# Nanobody design against PqqD

The target is coenzyme PQQ synthesis protein D (PqqD) from Actinomycetes.

Target sequence: MEAMSKIALASHVVCRNTSGSLRMLFDRDKGVMYELNESASSVVGLLAERPQTLEELLDALTQEYDAPRNVLAEDVALLIEDFRNAGLVEVETVNREA

Starting nanobody, numbered sequentially along the chain: QVQLAESGGGLVQAGGSLRLSCAASGRTDSLKAMGWFRQAPGKERDFVAGIYLSTGIKYYADSVKGRFTITRDNYKNTLYLQMDSLKPEDTAVYYCKGEYKYVEDIEDPDVWGQGTLVTVSS

The two are predicted to dock like this:
Amino acid sequence: MEAMSKIALASHVVCRNTSGSLRMLFDRDKGVMYELNESASSVVGLLAERPQTLEELLDALTQEYDAPRNVLAEDVALLIEDFRNAGLVEVETVNREA
Amino acid sequence: QVQLAESGGGLVQAGGSLRLSCAASGRTDSLKAMGWFRQAPGKERDFVAGIYLSTGIKYYADSVKGRFTITRDNYKNTLYLQMDSLKPEDTAVYYCKGEYKYVEDIEDPDVWGQGTLVTVSS
């Protein structure tokens, strides 16, 4: 995933808090509920506020988790790949040409 | 290819519980997701529950959320479906599915088990 791409929750996806810091996603089109673990809940919470780049997600997550940035980057990339393939997020590449 | 073998089906009264197992063998390390589907007589095969293997994220059809729990034992390469508060509407053949890729690919098609029958009587 390119570091400059914007990642956003798909418009048909609803995010809800379930218990404590945990969240769930509901795909209104497919009628499927996703139970999120703690780290996925943190990522989704950031995306629910606004579209984010990978770097913005990592900046926020490195303040929340005591883990190396490269480890968080790998974990986030795996999560976003799953979510994009499931249709839960959209990834928009930022145009850099003038 | 992966080989999938379901077990644990049977006859249970409404309100009861069952635990289904799906033993995975063969080419298991390249799977991206596993899940459970079910097919009632005369109906299409419907999604029940799934899990992404890299992230551990679980997902459920709305009709079973809160009653069914999917889990995986990575050590044994076994997928479980705990089914509680069973209803007659849950009667179906339950299939285990393995997915190698998220996007359709002729080279790595989805793999299905043979199915296990669950009958819920009133």
């Amino acid at each position: 995933m390119e570091a400059m791409s914007k990642i956003a929750l798909a418009s048909h996806v609803v995010c809800r808090n379930t218990s404590g810091s945990l969240r769930m996603l509901f795909d209104r089109d497919k009628g499927v509920m996703y139970e999120l673990n703690e780290s996925a809940s943190s990522v989704v919470g950031l995306l629910a506020e606004r579209p984010q780049t990978l770097e913005e997600l990592l900046d926020a997550l490195t303040q929340e988790y005591d883990a190396p940035r490269n480890v968080l980057a790998e974990d986030v990339a795996l999560l976003i790949e799953d979510f994009r393939n499931a249709g839960l997020v959209e990834v928009e590449t930022v145009n850099r040409e003038a | 290819q992966v080989q999938l073998a379901e077990s644990g089906g049977g006859l249970v009264q409404a309100g009861g519980s069952l635990r289904l197992s799906c033993a995975a063998s063969g080419r298991t390390d390249s799977l991206k997701a596993m899940g459970w589907f079910r097919q009632a007589p005369g109906k299409e095969r419907d999604f029940v529950a799934g899990i992404y293997l890299s992230t551990g994220i679980k997902y459920y059809a709305d009709s079973v959320k809160g009653r069914f729990t999917i889990t995986r034992d990575n050590y044994k390469n076994t997928l479980y479906l705990q089914m509680d508060s069973l209803k007659p509407e849950d009667t179906a053949v339950y299939y285990c599915k393995g997915e190698y890729k998220y996007v359709e690919d002729i080279e790595d098609p989805d793999v299905w088990g043979q199915g296990t029958l669950v009958t819920v009587s009133s």

All structures and binding effects here are model predictions, and experiments might show something different.

1. The Y52F+I57Y variant is predicted to bind far less strongly than the starting design, which remains the reference. In the binder's CDR2, Tyr52 originally rests against target Asp82, and Ile57 against target Leu36, Leu79 and Phe83. The variant cannot be placed reliably on the target. A tyrosine may be too bulky for the hydrophobic patch that holds Ile57, although the two mutations are not tested separately.

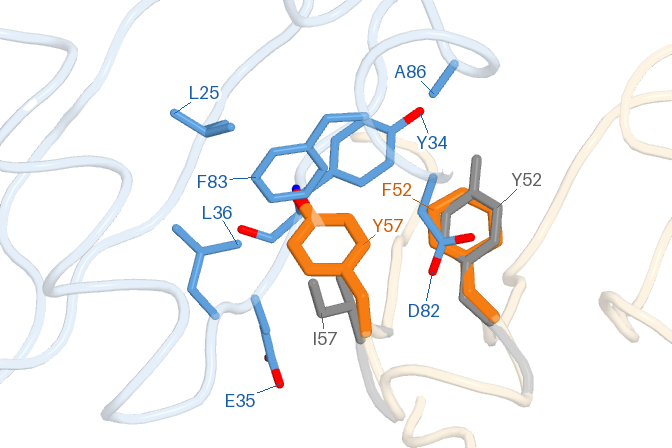
Y52F+I57Y laid onto the reference pose, with old side chains gray, new ones orange and target residues, including Leu36, Asp82 and Phe83, blue. Throughout, dashed lines are the polar contacts of just the one model drawn; the text goes by what most predictions agree on, which may be fewer bonds.

2. The predicted binding verdict on Y52E+I57V+Y59L is much worse. Besides changing positions 52 and 57, this variant removes the ring of binder Tyr59, which lies against target Val32 and Tyr34. No dependable pose emerges. Plausible costs include repulsion between the new glutamate and target Asp82, and poorer hydrophobic coverage by the smaller valine and leucine.

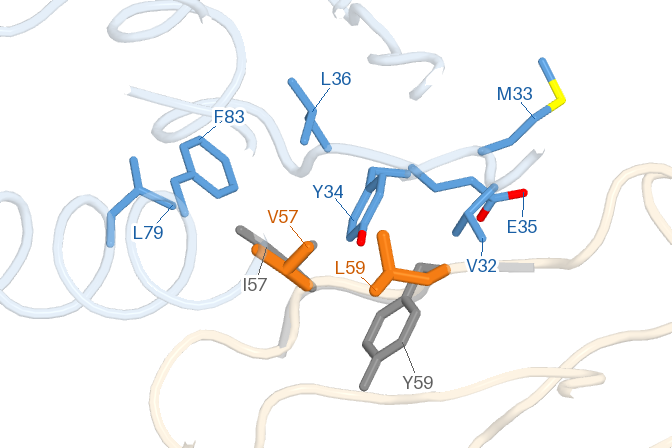
I57V+Y59L overlaid on the reference pose near target Val32, Tyr34, Leu36 and Phe83.

3. What K58T+Y59I does to modelled binding is weaken it greatly. In the reference, binder Lys58 makes a backbone-to-backbone hydrogen bond with Glu35 on a target strand, while neighboring Tyr59 covers side chains of that strand. The variant's placement is uncertain. Losing the flat aromatic surface may matter, but the threonine could also contribute.

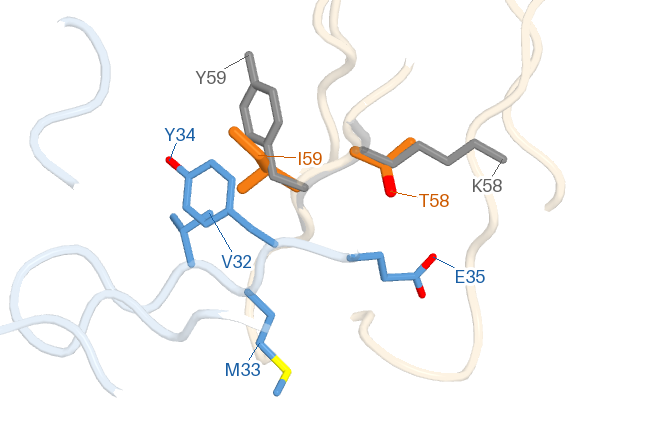
K58T+Y59I laid onto the reference pose beside target Val32 through Glu35.

4. The takeaway for E107P is that predicted binding improves, and this variant becomes the reference. Neither glutamate nor proline at this CDR3 position keeps a stable contact with the target, and binder Tyr102 loses its packing against target Asn85. The contacts therefore do not explain the gain. Proline might help by restricting the loop or by removing a negative charge.

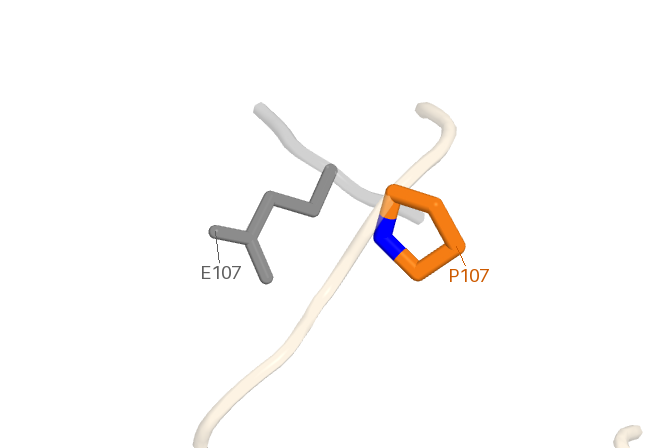
E107P in the binder, with no target residue close enough to draw.

5. The S54D+Y59K variant seems, as modelled, to bind less strongly than the reference. Binder Ser54 in CDR2 grazes target Leu78 and Asp82, whereas Asp54 grazes only Leu78. Lys59 still meets target Val32 and Tyr34, and binder Tyr52 gains contact with Tyr34. An acid near Asp82 may be unfavorable, and a flexible lysine may cover the strand less well than a ring.

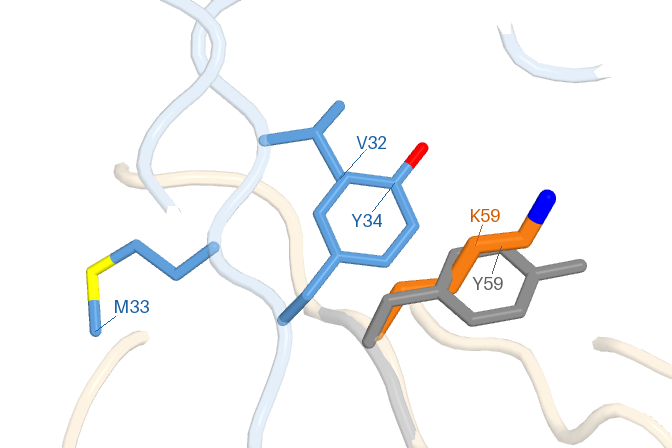
Y59K beside target Val32, Met33 and Tyr34.

6. For K32G+S54G+I57K, the computed verdict is a large loss of binding. In the reference, binder Lys32 in CDR1 and Ser54 touch the target only lightly, while Ile57 sits against target Leu36 and Phe83. The variant has no trustworthy pose. Placing a charge in that hydrophobic patch is a likely penalty, and the glycines may also loosen their loops.

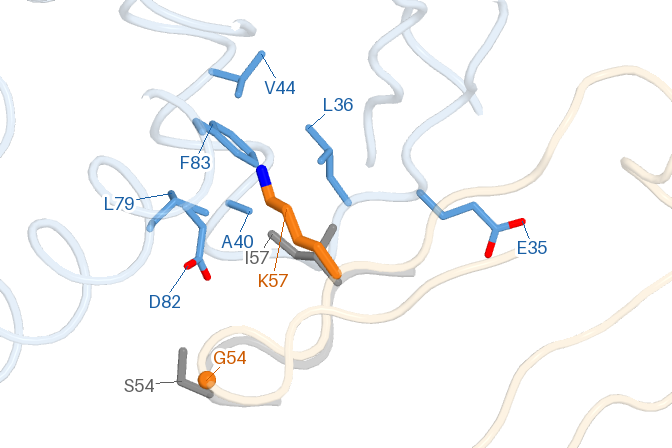
S54G+I57K overlaid on the reference pose near target Leu36, Leu79, Asp82 and Phe83.

7. The expected effect of T55V+K58S+Y59F is to weaken binding. Like Thr55, binder Val55 has a backbone hydrogen bond to target Asn37 and contacts Leu79, and it also reaches Leu78. Ser58 keeps the backbone bond with target Glu35, Phe59 stays on target Val32 and Tyr34, and binder Ile57 gains contact with Tyr34. With so much preserved, the contacts leave the decline unexplained.

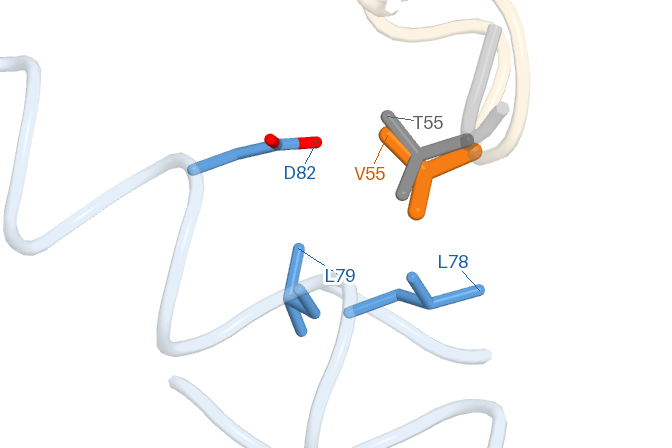
T55V beside target Leu78, Leu79 and Asp82.

8. With Y52H+K58N+Y59M, the takeaway is that predicted binding deteriorates sharply. The binder loses the tyrosine facing target Asp82 and the one covering target Val32 and Tyr34. The pose is too uncertain to tell whether Asn58 keeps the backbone bond with target Glu35. Histidine and methionine may be poor substitutes for those broad rings, though no mutation can be singled out.

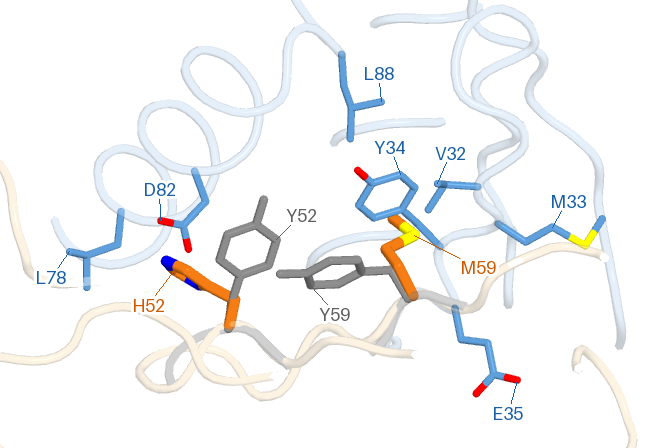
Y52H+Y59M laid onto the reference pose near target Val32, Tyr34 and Asp82.

9. The K58L variant is predicted to bind less strongly than the reference. Binder Leu58 makes the same backbone hydrogen bond with target Glu35 as Lys58, so the contacts reveal no loss. One inference is that the lysine's positive charge offers some longer-range attraction to the glutamate, which leucine cannot supply.

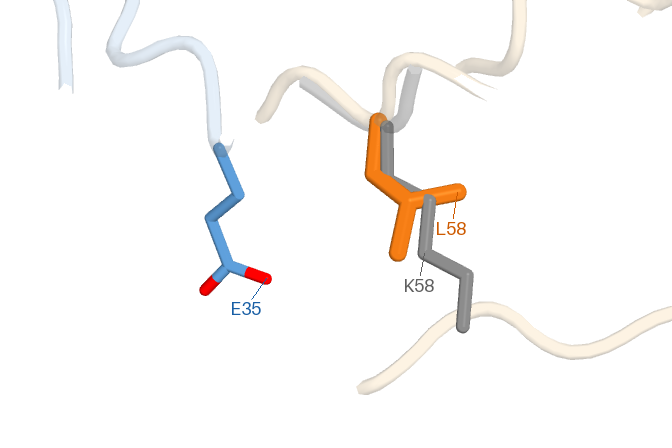
K58L beside target Glu35.

10. The modelled binding verdict on Y100H is steady, and the reference keeps Tyr100. Neither side chain at this CDR3 position has a lasting contact with the target, which may explain the tolerance. Binder framework residue Asp62 gains packing against target Gly31, with no evident benefit.

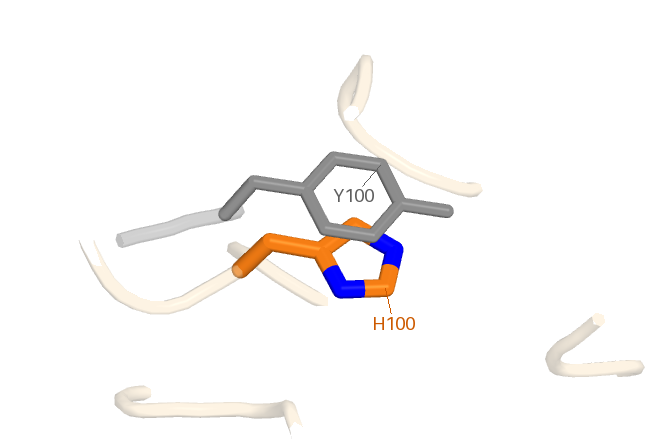
Y100H in the binder, with no target residue near enough to show.

11. What Y52D+T55S does to predicted binding is weaken it severely. In the reference, binder Tyr52 leans on target Asp82, while Thr55 contacts target Leu79 and has a backbone bond to Asn37. The variant finds no reliable placement. Aspartate may both leave a gap and repel Asp82, and serine lacks the methyl group that could help threonine meet Leu79.

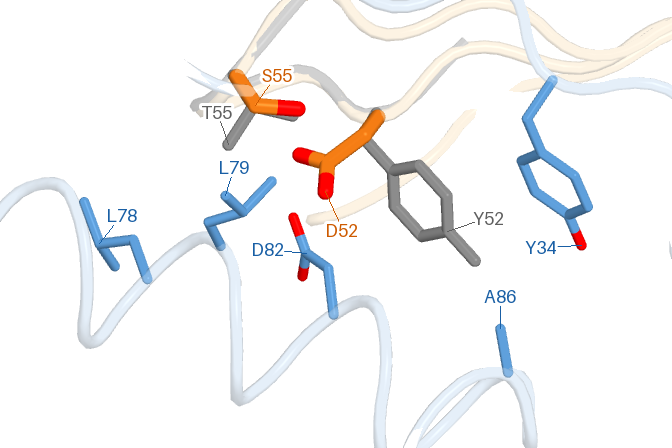
Y52D+T55S overlaid on the reference pose near target Tyr34, Leu79 and Asp82.

12. The takeaway for D29S+K32Y+K58L is that computed binding deteriorates. Binder position 29 in CDR1 has no persistent target contact before or after. Tyr32 brushes target Asp82 and Asn85, where Lys32 brushed only Asn85, and Leu58 retains the backbone bond with target Glu35. K58L alone is unfavorable on this reference, and the CDR1 mutations do not appear to make up for it.

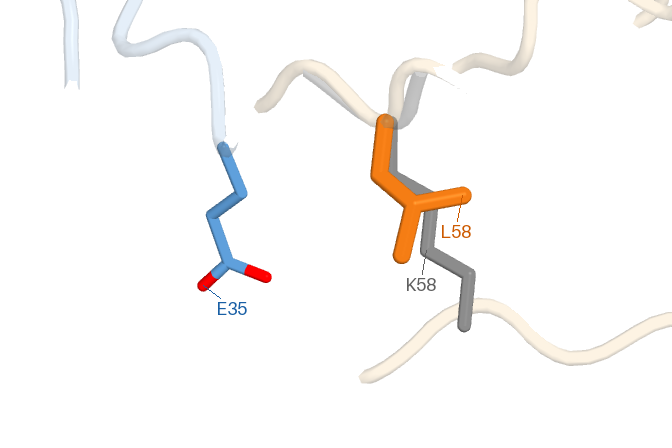
The K58L mutation next to target Glu35.

13. In the prediction, T55I+Y59H seems to bind less strongly than the reference. Binder Ile55 preserves the backbone bond to target Asn37 and the contact with Leu79, and adds packing against Asp82. His59 remains on target Val32 and Tyr34. A hydrocarbon beside a carboxylate, or a smaller and more polar ring over the strand, could account for the loss.

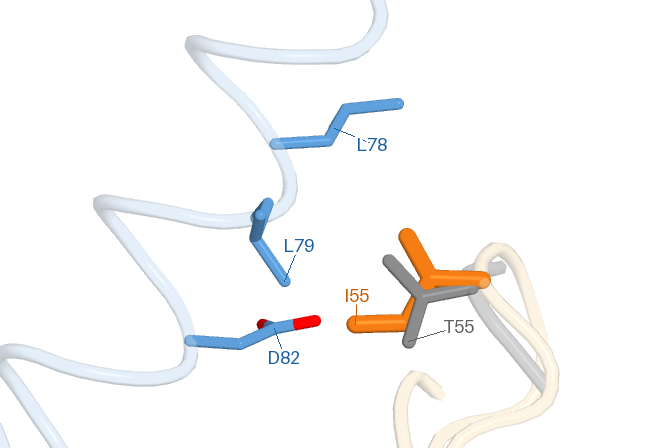
T55I beside target Leu78, Leu79 and Asp82.

14. The verdict on I57V+Y59V is that predicted binding worsens greatly. Both mutations shrink binder side chains, Ile57 against target Leu36 and Phe83, and Tyr59 against target Val32 and Tyr34. The resulting pose is too doubtful to assign new contacts. Since valine is nonpolar, the result suggests that this surface needs adequate reach and shape as well as hydrophobicity.

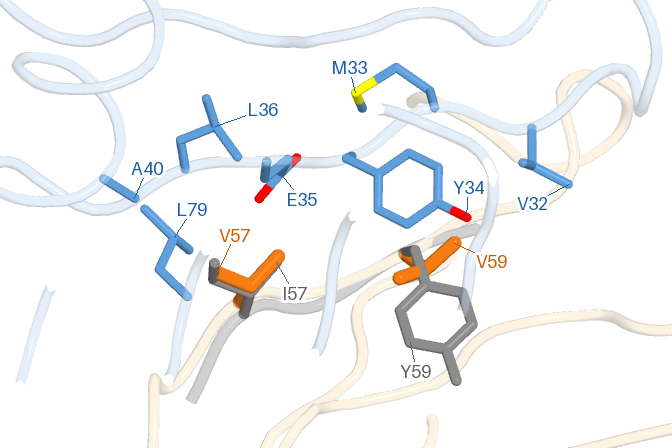
I57V+Y59V with target Val32, Tyr34, Leu36 and Leu79.

15. The modelled effect of Y52M+I57L is to weaken binding by a wide margin. Binder Met52 still meets target Asp82, Leu57 still meets target Leu36 and Phe83, and Ser54 gains a hydrogen bond to Asp82. These contacts do not account for the drop. Methionine's flexibility or leucine's different branching may give a poorer fit against the same neighbors.

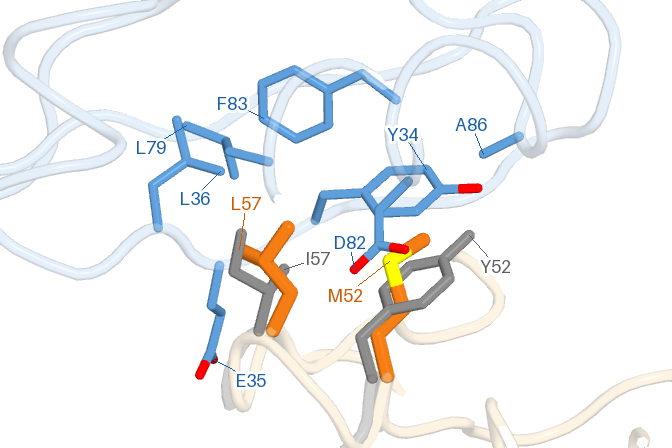
Y52M+I57L among target Tyr34, Leu36, Asp82 and Phe83.

16. For T28I+K101R, the takeaway is that predicted binding improves, and both mutations join E107P in the new reference. Binder position 28 in CDR1 has no stable target contact as either residue. In CDR3, Arg101 just reaches target Leu78, whereas Lys101 had no regular partner. So light a touch hardly explains the gain, and neither mutation can take the credit alone.

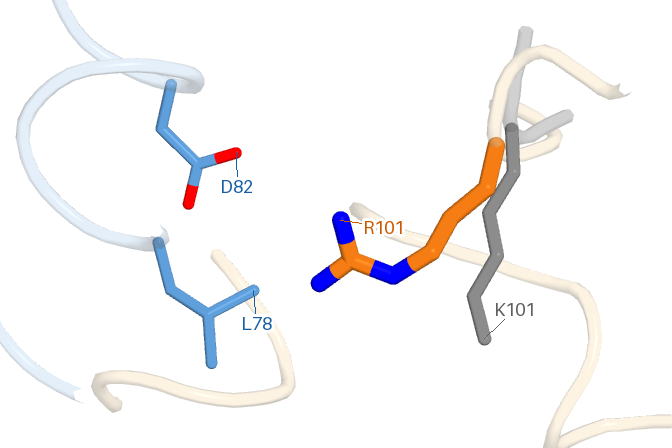
K101R near target Leu78 and Asp82.

17. On this background, K58L is predicted to bind far less strongly than the reference. The backbone hydrogen bond between binder position 58 and target Glu35 again survives. Lost electrostatic attraction remains a possible cause, but the contacts do not show why the penalty is larger than in variant 9.

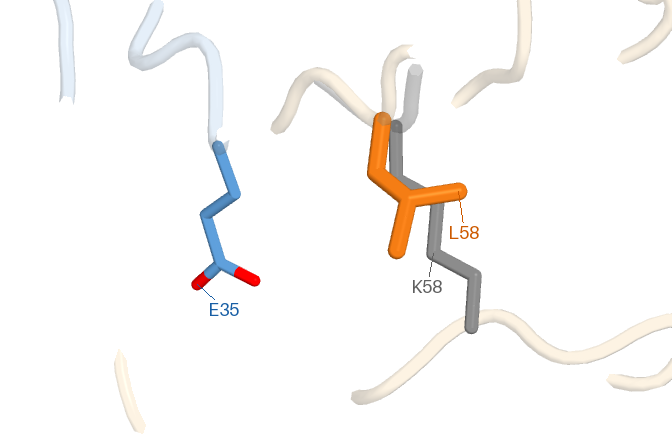
K58L shown with target Glu35.

18. The computed binding verdict on K32Y+K58L+V103T is worse. Binder Tyr32 hydrogen-bonds to target Asp82 and Asn85, which Lys32 only skims. Leu58 keeps its backbone bond with target Glu35, and CDR3 position 103 remains without a steady partner. Binder Thr55 gains contact with target Leu78 and a hydrogen bond to Asp82, while Ile57 gains contact with target Leu79. These additions may offset part of the K58L penalty, yet the variant still falls short of the reference.

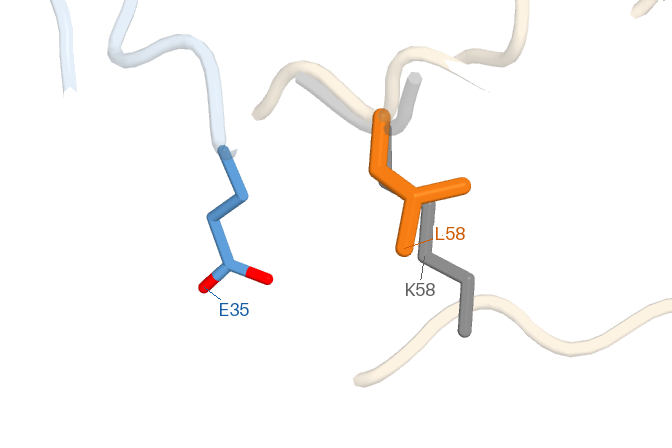
The binder's K58L mutation alongside target Glu35.

19. What A33T+Y52F+K58L does to predicted binding is strengthen it, and all three mutations are kept. Where binder Tyr52 rested only on target Asp82, Phe52 nestles among target Tyr34, Asp82, Phe83 and Ala86. Binder Ser54 gains a hydrogen bond to Asp82, Leu58 retains the backbone bond with target Glu35, and CDR1 position 33 has no stable target contact either way. Removing the hydroxyl may let the ring settle into a largely nonpolar site, although an indirect contribution from Thr33 is possible. Y52F also appears in variant 1, so its value may depend on its companions, including Ile57.

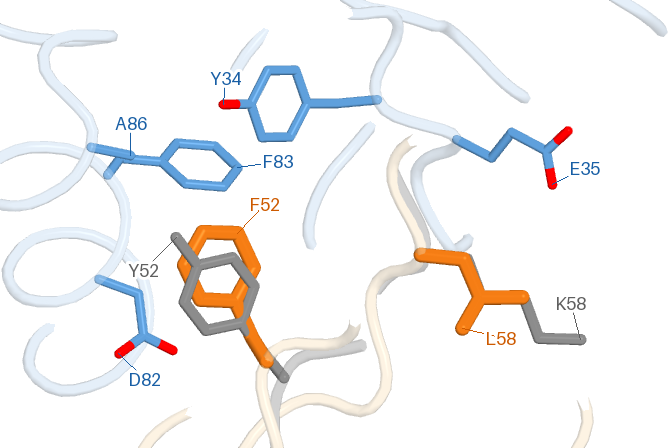
Y52F+K58L with target Tyr34, Glu35, Asp82, Phe83 and Ala86.

The best design overall is variant 19, which carries T28I+A33T+Y52F+K58L+K101R+E107P. It is predicted to bind far better than the starting nanobody, and its interface is modelled with confidence.

Final sequence: QVQLAESGGGLVQAGGSLRLSCAASGRIDSLKTMGWFRQAPGKERDFVAGIFLSTGILYYADSVKGRFTITRDNYKNTLYLQMDSLKPEDTAVYYCKGEYRYVEDIPDPDVWGQGTLVTVSS

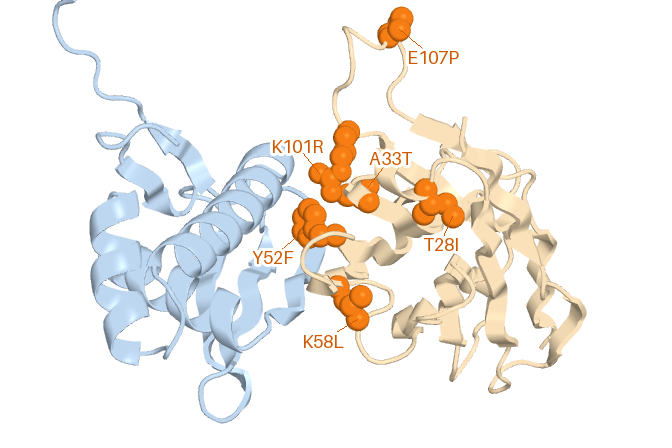
The whole final complex, with the target pale blue, the binder pale orange and side chains that differ from the start as orange spheres.

The predictions favor a binder that grips PqqD through CDR2 and the adjoining framework. Binder positions 58, 60 and 62 pair by backbone hydrogen bonds with target Glu35, Met33 and Gly31, respectively. Framework residues support that pairing, with Phe47 against target Val32, Tyr60 against Glu35, Asp62 against Phe26 and Lys65 against Met33. Alternatives to these framework residues are untested.

The favored binder side chains are phenylalanine at 52, spanning target Tyr34 and the helix around Phe83; isoleucine at 57, against target Leu36 and Phe83; and tyrosine at 59, over target Val32 and Tyr34. Binder Ser54 supplies a small, neutral hydrogen-bond partner for target Asp82. Every variant that replaces binder Thr55, Ile57 or Tyr59 is predicted to bind worse, although all carry other mutations and Thr55 is not among the final design's main contacts.

The predictions argue against acids near target Asp82, charge or altered shape at binder position 57, and loss of the tyrosine at 59. Binder Leu58 should not be read as an improvement in itself: it lowers predicted binding both times it is introduced alone, and lysine is untested in the final background. Away from the main interface, the predictions favor Pro107 and the Ile28 and Arg101 pair, for reasons the contacts leave open.